Client: The target is a YhcH/YjgK/YiaL family protein from unclassified Veillonella.

Target sequence: MIYQNIAIDYTQFRYPKAVERALEFLKAHDFTTFAGGRYPIEGDLMYANVDIVNTRVYEETKIEGHKDYMDVQFLVAGEEQMEILIRQTFPDVVEAYDDKDCYFYDPTESGTVKIDVRPGDYCIFYPGELHRTLIAPNEVQEIRKVVVKIHKSLLAE

Starting minibinder: MTRKERLKARLEEVNRLAFEARKAAGSSLEFHEEGRISPKADALLAISVELHDQINEIEKEEAQ

Computed backbone of the complex, before any changes:
Amino acid sequence: MIYQNIAIDYTQFRYPKAVERALEFLKAHDFTTFAGGRYPIEGDLMYANVDIVNTRVYEETKIEGHKDYMDVQFLVAGEEQMEILIRQTFPDVVEAYDDKDCYFYDPTESGTVKIDVRPGDYCIFYPGELHRTLIAPNEVQEIRKVVVKIHKSLLAE
Amino acid sequence: MTRKERLKARLEEVNRLAFEARKAAGSSLEFHEEGRISPKADALLAISVELHDQINEIEKEEAQ
Repeated sequence: MIYQNIAIDYTQFRYPKAVERALEFLKAHDFTTFAGGRYPIEGDLMYANVDIVNTRVYEETKIEGHKDYMDVQFLVAGEEQMEILIRQTFPDVVEAYDDKDCYFYDPTESGTVKIDVRPGDYCIFYPGELHRTLIAPNEVQEIRKVVVKIHKSLLAE
Repeated sequence: MTRKERLKARLEEVNRLAFEARKAAGSSLEFHEEGRISPKADALLAISVELHDQINEIEKEEAQ
């Protein structure tokens, strides 16, 4: 897991080329005017979801993970808190969506790391890294975020 | 009509068509976990990115 801000020169961090492409896409556009939906970057291997969604009280949030895709989650507007579960033994899967590469885990579990995400911040979750997102740090509100999905085959370099 | 105005009008139409295509396919728009349901919508949003890029280029030139 990586937590960083888009205004900081990321070329110094020596990310995989696919991650730099995702960050280039995030820097190249003003997402405040983008319609919600899925935006292809490299077919099904890399795409961006523009999400316009409400945060939720903690008890209503979900723990999720992915098998085949990395997440680069970028906050455009609003406030969001995230919780990261670092576990050798995973909680039980309670919902599975193979066709979306999305798995939800027992929401009564709690993570070890909490992050208060500000607009311009991004979080990178490798495949298998469990995360709880859309936590309202204060009042429930609508936020705008971009989640770039990167298929693990592009990370071989 | 200026080139920028034409591009913005095209962008609005493309976004409207993409929205209608997803709605017709029954996808949820609430959350990043929403199902990918419409190849038509995906193709239209790929065009949307191209239009955003062209508009942004014009706006950069106007800011000079």

Consultant: Every structure and binding outcome here is computed, not measured.

Client: What does the first step, R36N/L45V/H52M, do?

Consultant: Predicted binding is weaker. In the starting binder, loop residue Arg36 forms a salt bridge with target Asp44. On helix 2, Leu45 rests against target Gly37 and Tyr39, and His52 against target Thr33 and Phe34. The variant has no reliable placement, and no single swap can be blamed.

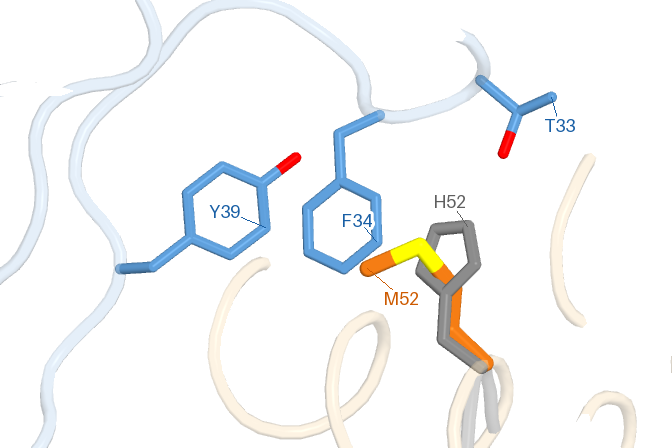
H52M on the earlier pose near target Thr33, Phe34 and Tyr39, with the old side chain gray, the new orange and target residues blue. The close-ups each come from a single predicted structure, whose polar contacts are dashed; a bond that most other predictions lack is treated as absent in the text.

Client: And R36Q/A46V/H52A?

Consultant: This gives much weaker predicted binding and an uncertain pose. The binder gives up the Arg36 charge and His52 ring, while Ala46, which touches target Pro40, grows. Lost contacts or crowding could contribute.

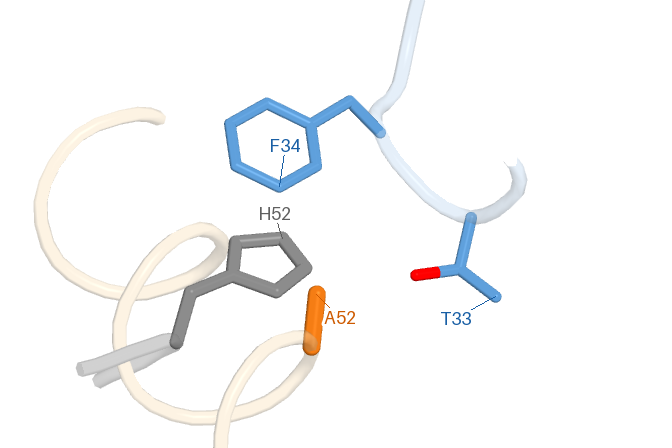
H52A beside target Thr33 and Phe34.

Client: What about F31R, in the loop?

Consultant: Predicted binding is stronger, making this the best design so far. Binder Phe31 lies against target Leu134, whereas Arg31 forms a salt bridge with target Glu64, suggesting that positive charge suits this spot. Binder His32 also gains contact with target Asn49, and binder Glu33 pairs with target Lys149, though it nears the like-charged Glu64.

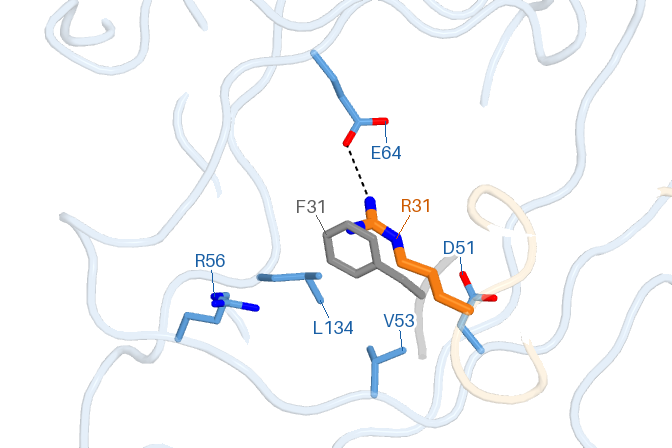
F31R among target Asp51, Glu64 and Leu134.

Client: Keeping Arg31, how does E30R/H32E/D53E fare?

Consultant: Binding is predicted to be much weaker, and the pose shifts. Binder His32 touches target Asn49 and makes a backbone hydrogen bond to target Asp51, but neither Glu32 nor Arg30 holds a lasting contact. Binder Glu53 meets target His29 without aspartate's hydrogen bond, and binder Glu33 loses target Lys100 and Lys149. The swaps' effects cannot be separated.

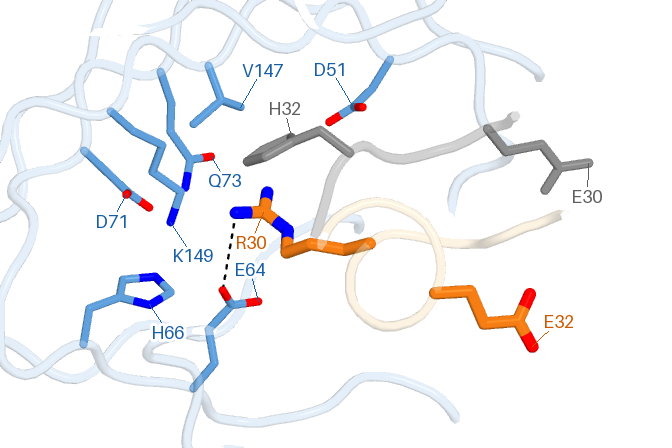
H32E and E30R near target Asp51, Glu64 and Lys149, with the old binder laid onto the new pose.

Client: What happens with S48M/V49S/H52R on helix 2?

Consultant: Predicted binding becomes much weaker, with no dependable pose. Binder Ser48 only grazes target Tyr39, while Val49 packs against that ring and His52 against target Thr33 and Phe34. Disturbing this aromatic patch is a plausible cause.

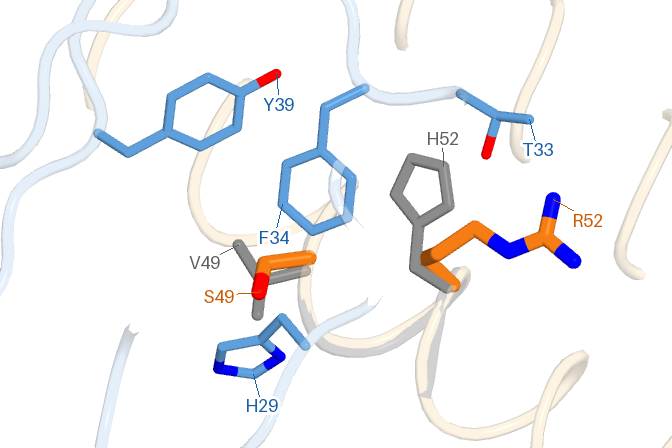
H52R and V49S on the earlier pose near target His29, Thr33, Phe34 and Tyr39.

Client: And L45N?

Consultant: Predicted binding is about the same, so Leu45 stays. Binder Asn45 keeps the contact with target Tyr39 and trades packing on Gly37 for a hydrogen bond to the target's Arg38 backbone. That may offset the loop's lost contacts with target Asn49 and Lys100.

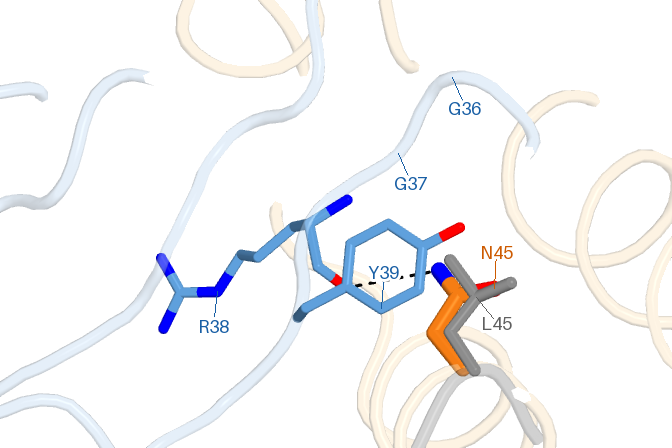
L45N beside target Gly37, Arg38 and Tyr39.

Client: What does H52M do alone?

Consultant: It makes predicted binding weaker. Binder Met52 still reaches target Phe34 but misses Thr33. Histidine's compact polar ring may fit that pair better than a flexible nonpolar chain.

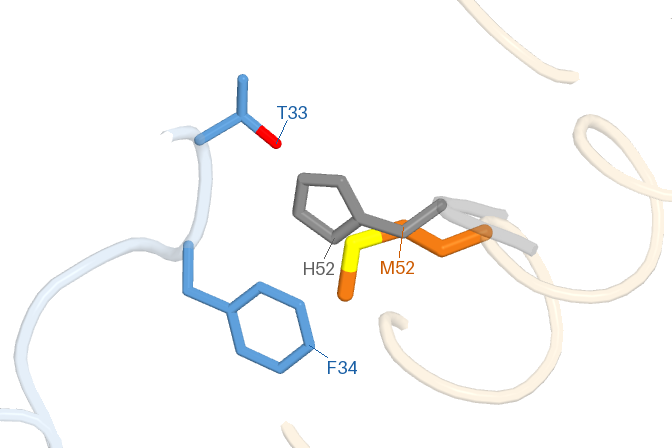
H52M beside target Thr33 and Phe34.

Client: How about L45K?

Consultant: Much weaker binding is predicted, and the binder cannot be placed reliably. Since asparagine is tolerated beside target Gly37 and Tyr39, polarity alone is an unlikely cause. Lysine's length, or its charge near target Arg38, is more plausible.

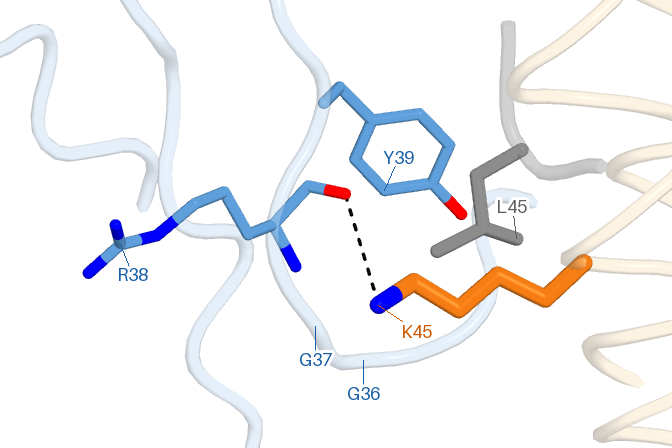
L45K beside target Gly37, Arg38 and Tyr39.

Client: What comes of N15M/E30V/E34Y?

Consultant: Predicted binding is much weaker. Beforehand, Asn15 on binder helix 1 sits against target Ala35, while loop residues Glu30 and Glu34 only brush the target. Without a trustworthy new pose, these modest contacts don't explain the drop.

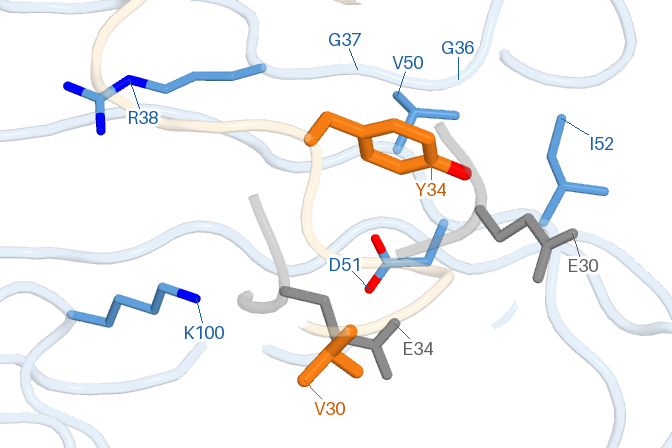
E34Y and E30V on the earlier pose near target Arg38, Ile52 and Lys100.

Client: And R22A, on helix 1?

Consultant: That one swap leaves predicted binding much weaker. Binder Arg22 hydrogen-bonds to the backbone of target Gly36 and lies against Gly37; alanine reaches neither. The binder loop also loses backbone hydrogen bonds to target Asp51 and Lys100, so the long arginine may help seat it.

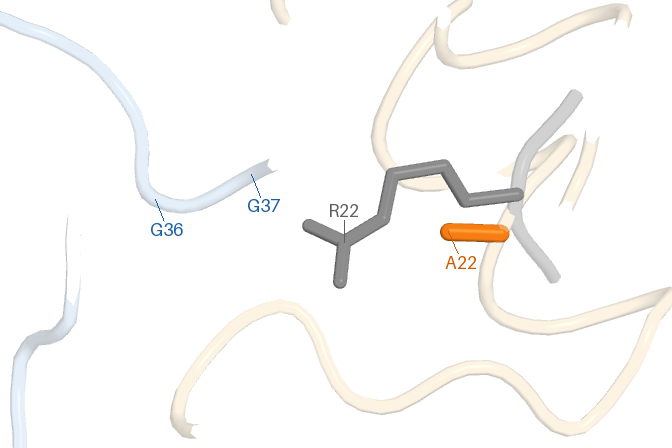
R22A beside target Gly36 and Gly37.

Client: What does N56H do on helix 2?

Consultant: Predicted binding comes out weaker. Binder Asn56 has no stable partner, and His56 merely skims target Asp30. The pose shifts, adding contacts that include a hydrogen bond from binder His52 to target Thr33, but parting binder His32 from target Asn49 and Asp51. The losses may outweigh the gains.

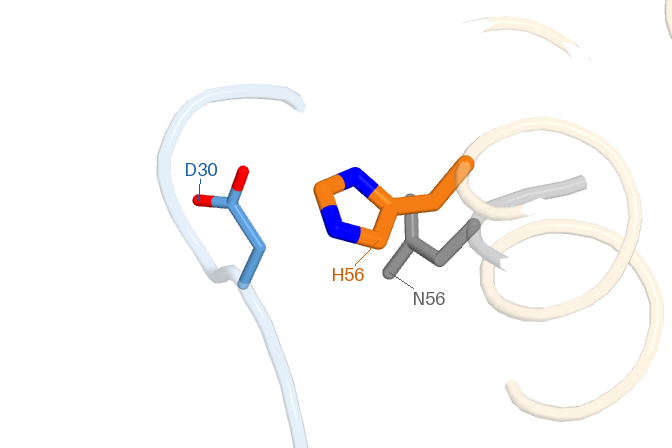
N56H beside target Asp30.

Client: How does R31L/D42E/D53A compare?

Consultant: It is much weaker in predicted binding, with no credible pose. The swaps alter the binder's side of three polar links: Arg31 to target Glu64, Asp42 to target Arg38, and Asp53 to target His29. Which matters most is unresolved.

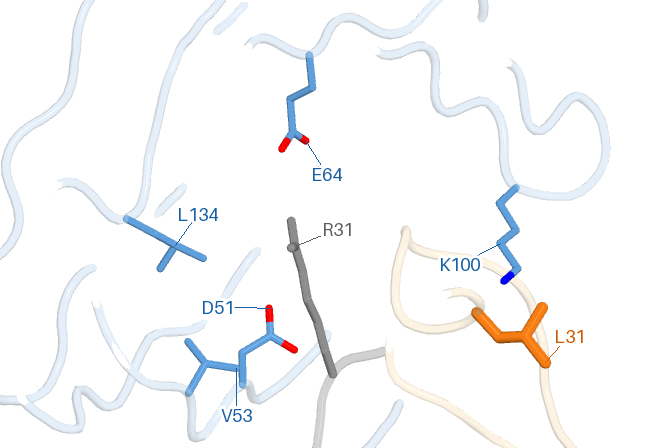
R31L on the earlier pose near target Asp51, Glu64 and Leu134.

Client: And N15M/G35Y/D42V?

Consultant: Predicted binding is again much weaker, and the placement is uncertain. Valine cannot keep binder Asp42's salt bridge to target Arg38, and tyrosine may strain the loop where Gly35 passes target Lys100. Replacing binder Asn15 could also contribute.

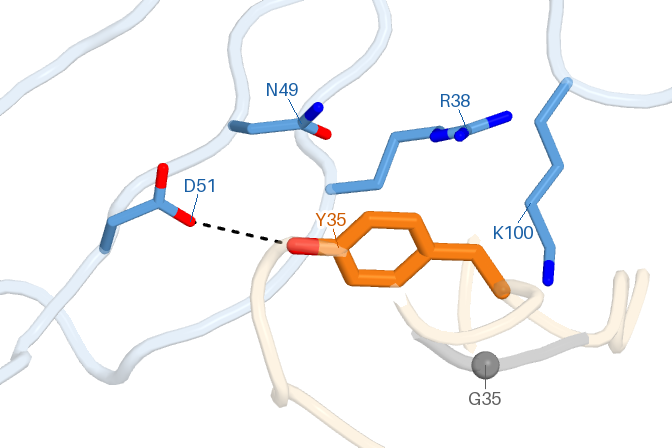
G35Y near target Arg38, Asn49, Asp51 and Lys100.

Client: What about H32V?

Consultant: Predicted binding is much stronger, and this becomes the best design so far. Binder Val32 keeps histidine's contact with target Asn49 and its backbone hydrogen bond to Asp51, and adds packing against target Gly37 and Arg38. Short, branched valine favors an extended backbone, which probably suits these target strands.

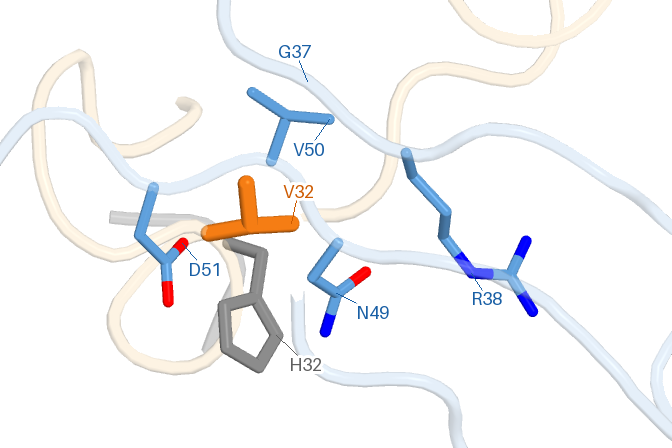
H32V among target Gly37, Arg38, Asn49 and Asp51.

Client: With Arg31 and Val32 in place, what does R36P/I37R/V49L do?

Consultant: Stronger binding is predicted, so all three swaps carry forward. Binder Val49 touches target His29 and Tyr39, while the longer Leu49 reaches Phe25, His29 and Phe34. Binder Arg37 lies against target Arg38 as isoleucine does, despite their like charges, and adds a salt bridge to target Asp44. Binder Pro36, like the arginine it replaces, only grazes target Lys100. Elsewhere, binder Asn56 gains a hydrogen bond to the target's Ala28 backbone, and binder Asp42 loses its salt bridge. No swap earns the credit alone.

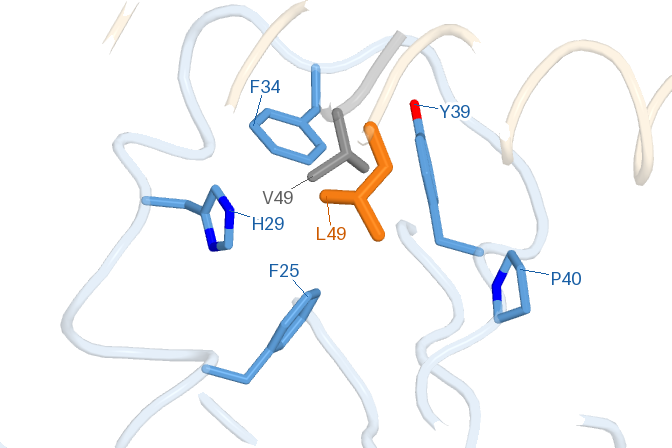
V49L among target Phe25, His29, Phe34 and Tyr39.

Client: How does R31Q fare on that design?

Consultant: Predicted binding is weaker. Binder Gln31 still touches target Asp51 and picks up Leu134, but loses the salt bridge to Glu64. Together with the phenylalanine comparison, this suggests that the charge matters.

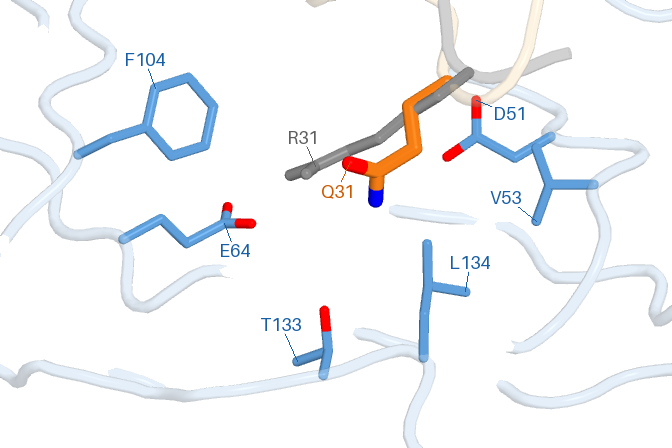
R31Q among target Asp51, Glu64 and Leu134.

Client: And R37A?

Consultant: Predicted binding is essentially unchanged, and Arg37 stays. Binder Ala37 loses contact with target Arg38 and Asp44. Perhaps arginine's attraction to one is cancelled by repulsion from the other.

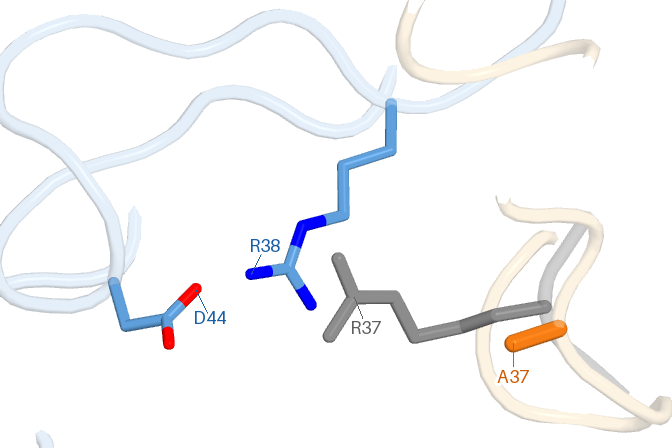
R37A beside target Arg38 and Asp44.

Client: Which design is best overall?

Consultant: The one carrying F31R/H32V/R36P/I37R/V49L, with a confidently modelled interface and much stronger predicted binding than the start.

Its sequence: MTRKERLKARLEEVNRLAFEARKAAGSSLERVEEGPRSPKADALLAISLELHDQINEIEKEEAQ

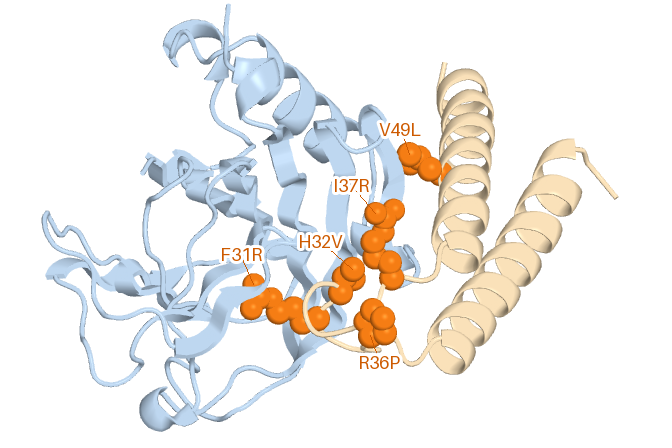
The final complex, with the target pale blue, the binder pale orange and side chains that differ from the start as orange spheres.

Client: What does this target want from a binder?

Consultant: In the binder loop, the predictions favor a positive side chain at 31 to pair with target Glu64, and a compact, branched one at 32, packed against target Gly37 and Asn49 with its backbone bonded to Asp51. On helix 1, they favor Arg22 reaching the target's Gly36 backbone.

On helix 2, they favor histidine at 52 against target Thr33 and Phe34, and an uncharged leucine or asparagine at 45 against target Tyr39. Leucine at 49 appears to suit target Phe25 and Phe34, though it is never tested alone. Binder position 37 can do without its salt bridge.

The predictions argue against lysine at 45, alanine at 22, methionine at 52, histidine at 56 and a neutral residue at 31. They also suggest avoiding swaps that pull the binder loop's backbone away from target Asp51.